Student: The target is a plasmid stabilization protein from Planctomycetota.

Target sequence: MKVRLHNEAVVEAEEAARWYSKQQRGLGKEFTQELKRSLCSLRANPTRLPLLETAPRNVEVRRLLMARFPYKIIFEMIQNEVVVLAVAHGSRRPNYWLKRRSSTS

Starting minibinder: MITLDDFYEEAKEIAEEFDISEELLKREIELAKNVKDFSDEEIEEYKEEALEAAAEKIKEDDSIIDYIITRVVIYFLIDLLKELREALKQ

This is the structural model for those sequences.
Amino acid sequence: MKVRLHNEAVVEAEEAARWYSKQQRGLGKEFTQELKRSLCSLRANPTRLPLLETAPRNVEVRRLLMARFPYKIIFEMIQNEVVVLAVAHGSRRPNYWLKRRSSTS
Amino acid sequence: MITLDDFYEEAKEIAEEFDISEELLKREIELAKNVKDFSDEEIEEYKEEALEAAAEKIKEDDSIIDYIITRVVIYFLIDLLKELREALKQ
Repeated sequence: MKVRLHNEAVVEAEEAARWYSKQQRGLGKEFTQELKRSLCSLRANPTRLPLLETAPRNVEVRRLLMARFPYKIIFEMIQNEVVVLAVAHGSRRPNYWLKRRSSTS
Repeated sequence: MITLDDFYEEAKEIAEEFDISEELLKREIELAKNVKDFSDEEIEEYKEEALEAAAEKIKEDDSIIDYIITRVVIYFLIDLLKELREALKQ
């Protein structure tokens, strides 16, 4: 299945990887490896991933928990495409990405 | 503080791990040879050129994942150049 990322999700991924690099040499590379694995998993089998529990009613988004890092990838499926809305740290406010959905732009 | 040899080893490891193009790695190495003489603006120009080249490649290839990973790696390579520049100034 084709995967696309909202521009703000790309920025979040880049900022996270750079933040981990500042914490410890090599940690940003490890985050980037796990990000690649997670995005490849979305391409392969996105429908097996659970709906996001905190999403408002009538909003169908799913989430993937990244291995080893407290991040989740929040995405929706539109016309057989995966659209990544956020690469979100677990401490972020619920649903801060909501306005990134195509139905709200 | 990193040495020039430390820089070469790390840049090569990054390129191998993430399958970064030989052109990007060659450019990184070329900039490193004189990086202490480069301004922040010159390094920023290199970053923008590398990001633009990655964007052009996605138009020819349907791999958004490789594009995103390449963008992240470009920031690692830029930070590595800046780290080397600081080390050479001391």

All structures and binding changes here are computed predictions, unconfirmed by measurement.

What does I65L/Y75K do? Both sit in binder helix 4, I65 against target L39, C40 and R43, and Y75 against E14 and R18.

Tutor: The predicted effect is strongly negative. L65 keeps its neighbors and adds target V3, while K75 forms a salt bridge with E14 but leaves R18. Binder I68 also loses target V10. The new charge pair may not repay the lost packing.

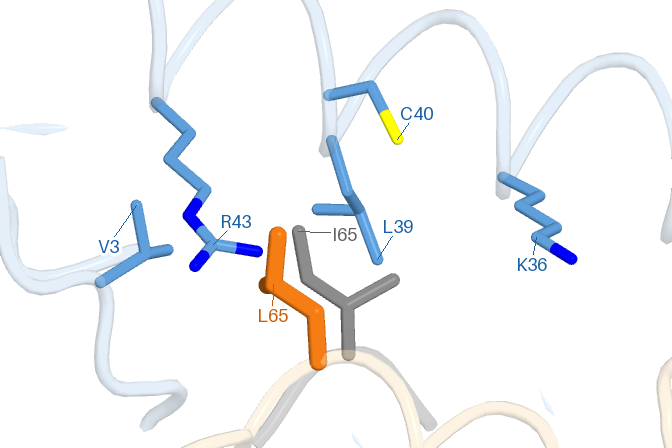
I65L beside target V3, L39, C40 and R43, with the old side chain gray, the new one orange and the target blue. The close-ups each come from a single predicted structure, whose polar contacts are dashed; the text goes by what most predictions agree on, which may be fewer bonds.

Student: What about D61E, at a loop residue with no lasting target contact?

Tutor: It underperforms in silico. E61 makes no lasting contact either, and although binder E13 and F18 gain polar interactions, the contacts don't explain the loss.

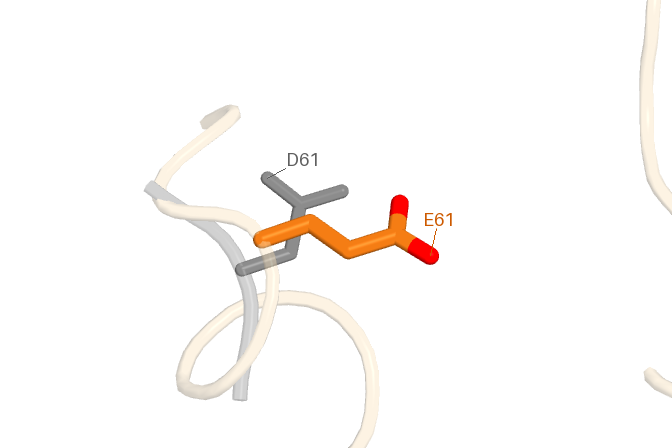
D61E, with no target residue close enough to draw.

Student: And E13K/F76W? E13, in helix 1, grazes target K29; F76, in helix 4, lies against A17, G28, K29 and T32.

Tutor: This variant is predicted to bind much worse. K13 makes no steady contact, W76 retains only K29, and binder E10 and E83 lose their salt bridges to target R25. Tryptophan may be too bulky, and lysine may be repelled by K29.

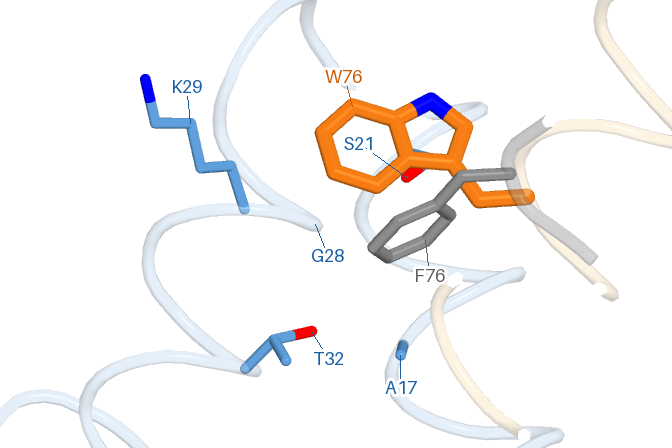
F76W near target A17, G28, K29 and T32.

Student: How about F18L/I65L/I69E? F18, in helix 1, covers target K29, T32 and Q33, I65 meets L39, C40 and R43, and I69 meets T32 and K36.

Tutor: It is predicted to be deleterious. The binder shifts: L18 loses contact, L65 moves to L35, K36 and L39, and E69 hydrogen-bonds to T32. Giving up an aromatic ring and charging a nonpolar position could both contribute.

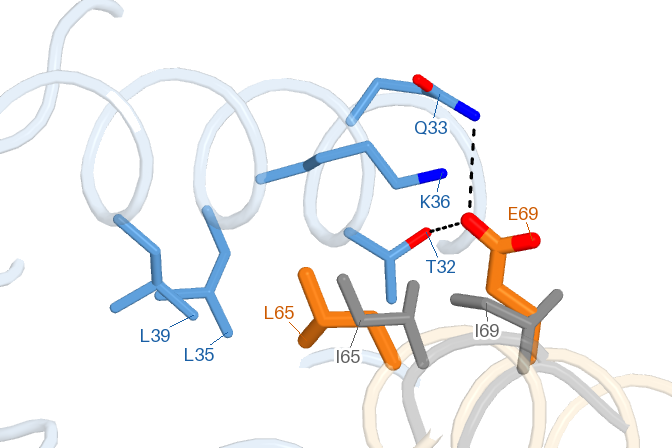
I65L/I69E near target T32, L35, K36 and L39, with the old binder laid onto the new pose.

Student: Take E17D/I68V/F76V. E17 hydrogen-bonds to target Q33, I68 touches L5 and V10, and F76 spans A17, G28, K29 and T32.

Tutor: It outperforms in silico and becomes the working design. D17 keeps the Q33 bond and pairs with K29, V68 retains L5, and V76 retains A17. Binder E13 also pairs with K29, and D6 replaces E10 and E83 as R25's partner. Smaller side chains may let these charges meet, but no edit can be credited separately.

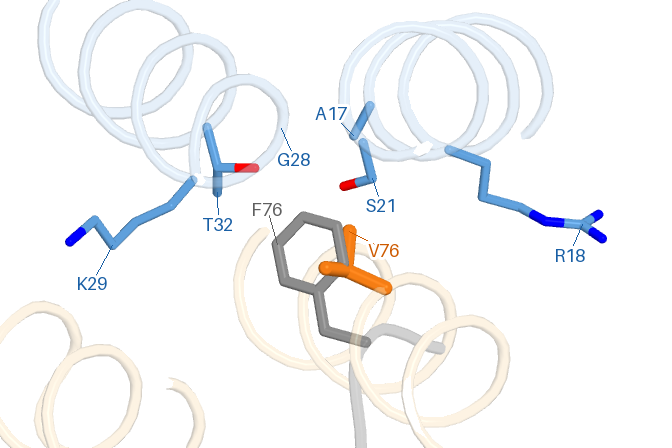
F76V near target A17, G28, K29 and T32.

Student: What happens with E13V/I14V? E13 now has that salt bridge, and neighboring I14 rests against the same target lysine.

Tutor: The predicted effect is negative. V13 touches K29 without complementing its charge, and V14 hardly reaches it. That lysine probably favors an acid at its tip and hydrocarbon along its stem.

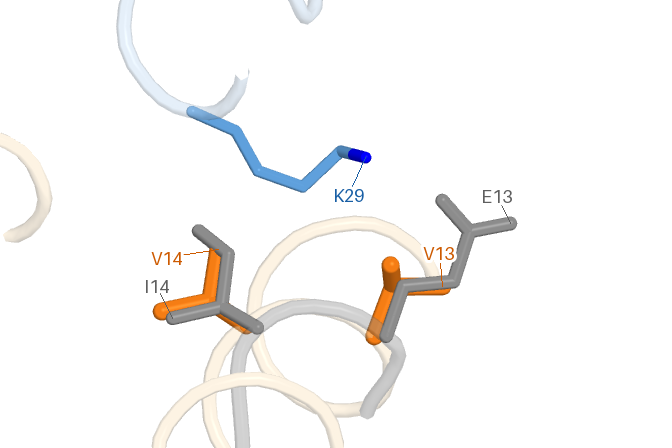
E13V/I14V beside target K29.

Student: And M1A/V72P/V73E? M1 brushes target R25; in helix 4, V72 contacts A13, E14 and T32, and V73 just reaches T32.

Tutor: It underperforms badly in silico, and the binder cannot be placed reliably. Proline may disrupt the main binding helix, and glutamate may suit its nonpolar surroundings poorly, though neither is tested alone.

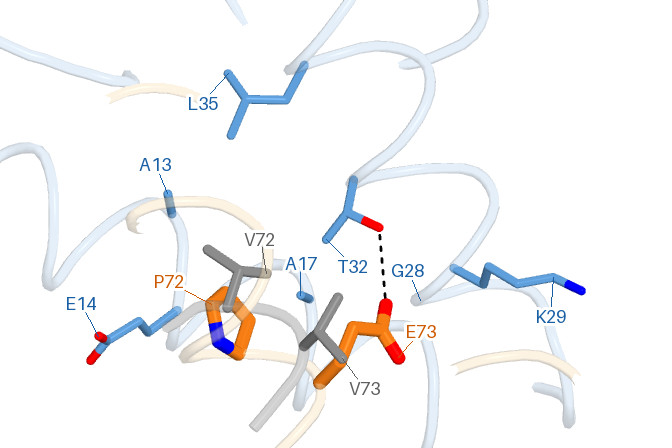
V72P/V73E near target A13, E14, A17 and T32.

Student: What about Y75A, where the tyrosine lies against target E14 and R18?

Tutor: It is predicted to be beneficial and is carried forward. Alanine still touches both. Binder R71 gains a hydrogen bond to target N7 and contact with V10, and binder D79 pairs with K22. Removing the ring plausibly lets the helix settle closer.

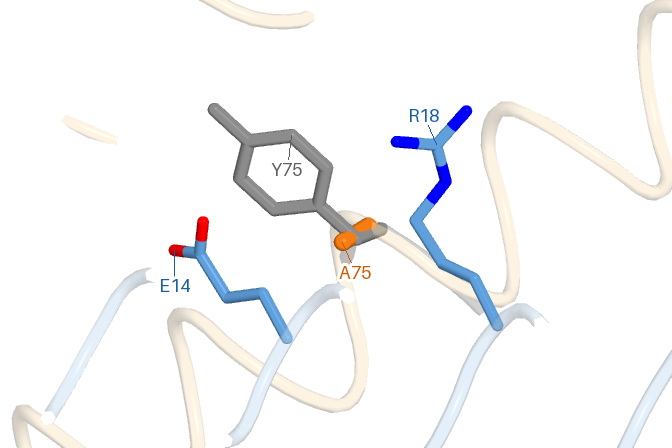
Y75A beside target E14 and R18.

Student: How does I64V fare? I64, in helix 4, now only skims target V3.

Tutor: It is predicted to be neutral, so I64 stays. Valine lightly touches V3 and L5, suggesting that one methyl group matters little at this edge.

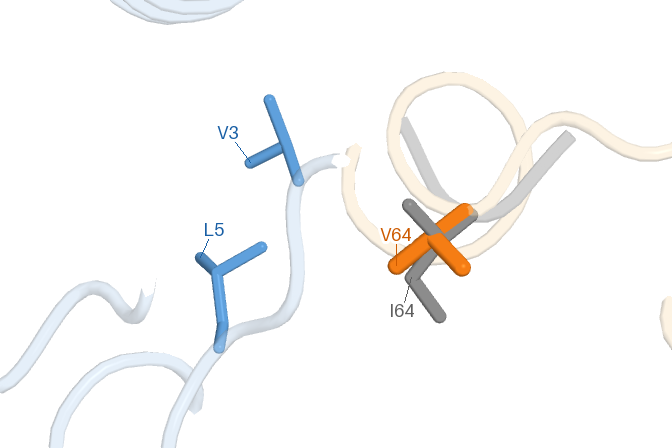
I64V beside target V3 and L5.

Student: Consider D6R/I69L/A75G. D6 pairs with target R25, I69 touches T32, L35 and K36, and A75 meets E14 and R18.

Tutor: The predicted effect is strongly negative. L69 keeps the same partners, but R6 loses R25 and G75 barely reaches E14. Arginine probably repels R25, while glycine removes packing and may loosen the helix.

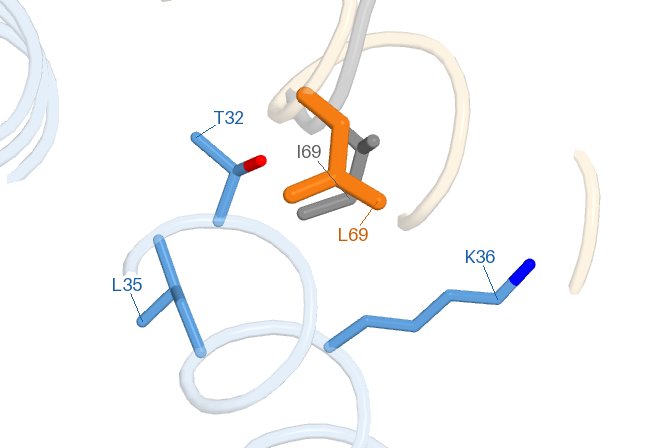
I69L beside target T32, L35 and K36.

Student: And D6A/F18H/V76E? D6 has its R25 salt bridge, F18 covers target K29, T32 and Q33, and V76 touches A17.

Tutor: It is predicted to bind far worse. A6 loses R25, H18 loses K29, and the binder's R71 and D79 lose their links to N7 and K22. E76 hydrogen-bonds to target S21 and the K29 backbone, but that may not offset tucking a charge beside A17 and G28.

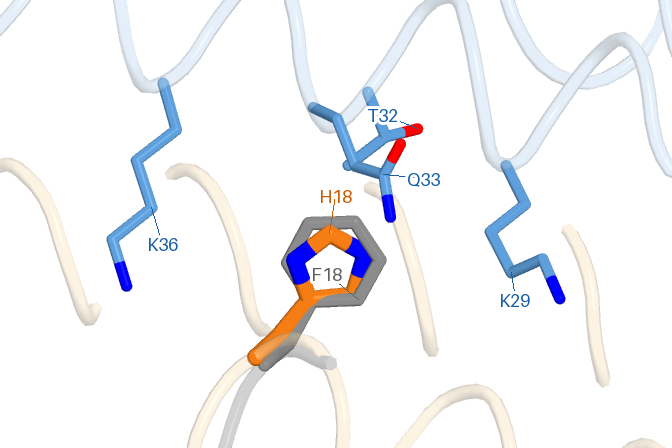
F18H near target K29, T32, Q33 and K36.

Student: What does I14L do, with I14 resting on target K29?

Tutor: The predicted effect is negligible, and the working design stays unchanged. Leucine keeps the contact, and binder E9 gains a salt bridge to R25. Either isomer seems able to cover the lysine's stem.

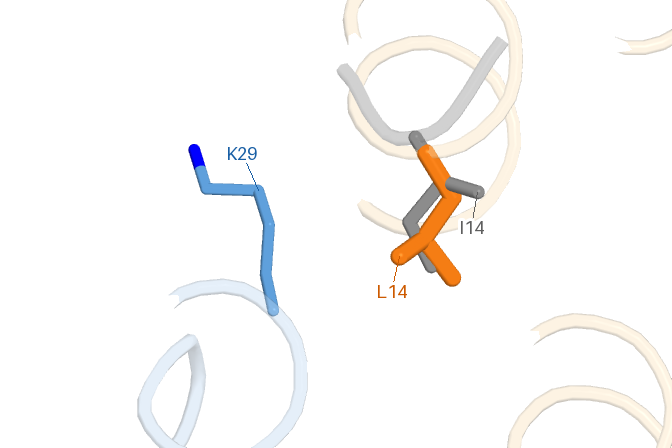
I14L beside target K29.

Student: How about D6Q/R71L? D6 pairs with target R25, while R71 hydrogen-bonds to N7, touches V10 and pairs with E14.

Tutor: It underperforms in silico. Q6 only grazes R25, and L71 only grazes V10 and E14. Binder E83 picks up R25, but D79 loses K22 and binder K82 comes near the like-charged target R18. Losing well-placed charges is the likely cost.

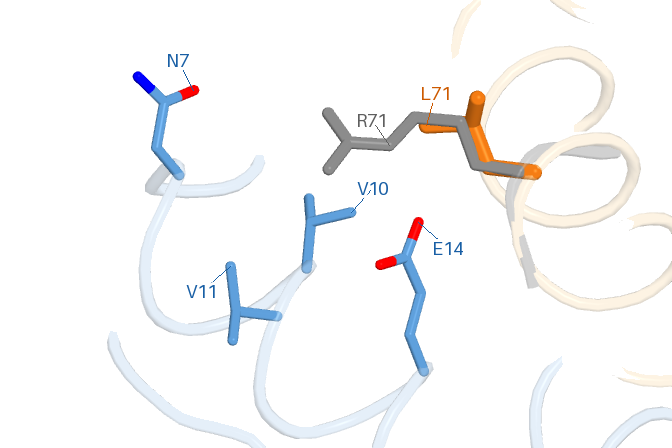
R71L near target N7, V10, V11 and E14.

Student: And I14L/K47H? I14 touches target K29, while K47, in helix 3, has no steady target contact.

Tutor: This pair is predicted to bind better and becomes the working design. L14 keeps K29, and H47 makes no steady contact. Since I14L alone is neutral, K47H or the combination appears responsible, for reasons the contacts don't reveal.

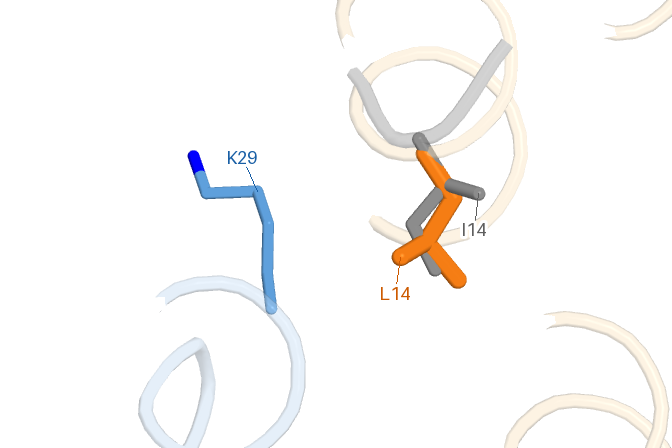
I14L next to target K29.

Student: What about I43L, also in helix 3 and without lasting target contact?

Tutor: It is predicted to be deleterious. L43 forms no interface contact either, so the cause is unclear; the binder's own packing may be affected.

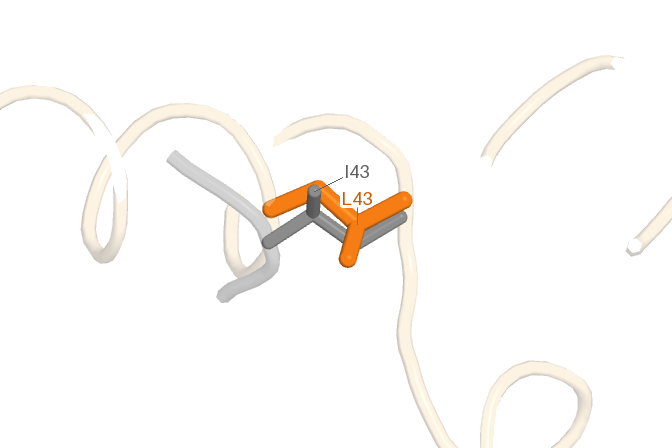
I43L, with no target residue near enough to draw.

Student: And L14A, where the leucine lies along target K29?

Tutor: The predicted effect is negative. Alanine loses K29, although binder V76 gains target R18. Together with the variant containing valine here, this suggests position 14 needs a longer nonpolar side chain.

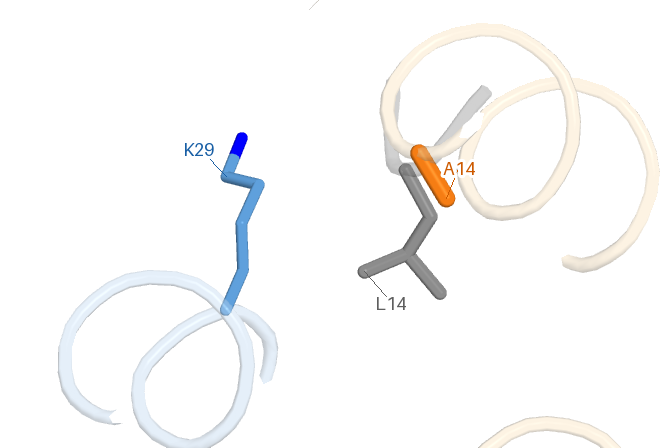
L14A beside target K29.

Student: Which design comes out best overall?

Tutor: The one carrying I14L/E17D/K47H/I68V/Y75A/F76V, which is predicted to bind far better than the start and has a confidently modelled interface.

Its sequence: MITLDDFYEEAKELAEDFDISEELLKREIELAKNVKDFSDEEIEEYHEEALEAAAEKIKEDDSIIDYVITRVVIAVLIDLLKELREALKQ

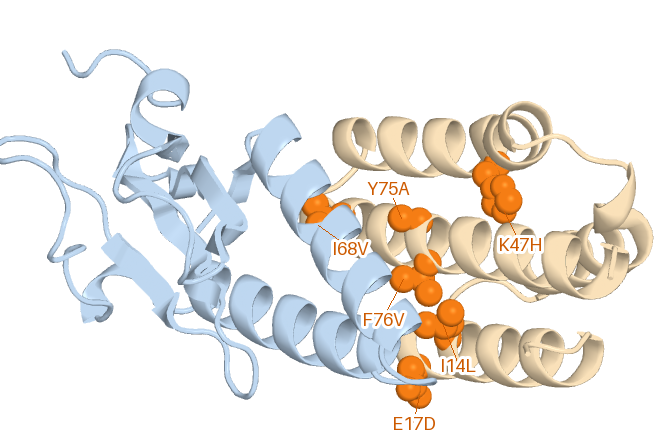
The final complex, with the target pale blue, the binder pale orange and the changed side chains as orange spheres.

Student: What does this target want from a binder?

Tutor: The predictions favor an intact helix 4 with a nonpolar face. Binder I64, I65, V68 and I69 cover the patch around target V3, L5, V10, L35 and L39, and V72 meets A13, E14 and T32. Small side chains suit the stretch facing target E14, A17 and R18: alanine at 75 and, on less direct evidence, valine at 76.

Around that face, they favor complementary charges: binder R71 for target E14, D79 for R18 and K22, D6 for R25, and E13 and D17 for K29. Leucine or isoleucine at 14 and phenylalanine at 18 supply packing around K29.

They disfavor shortening position 14 and making even the conservative edits D61E and I43L. Judging from combined edits, they also weigh against proline or glycine in helix 4, acids at 69, 73 or 76, tryptophan at 76, removing the charge at 6 or 71, and positive charges facing target R25 or K29.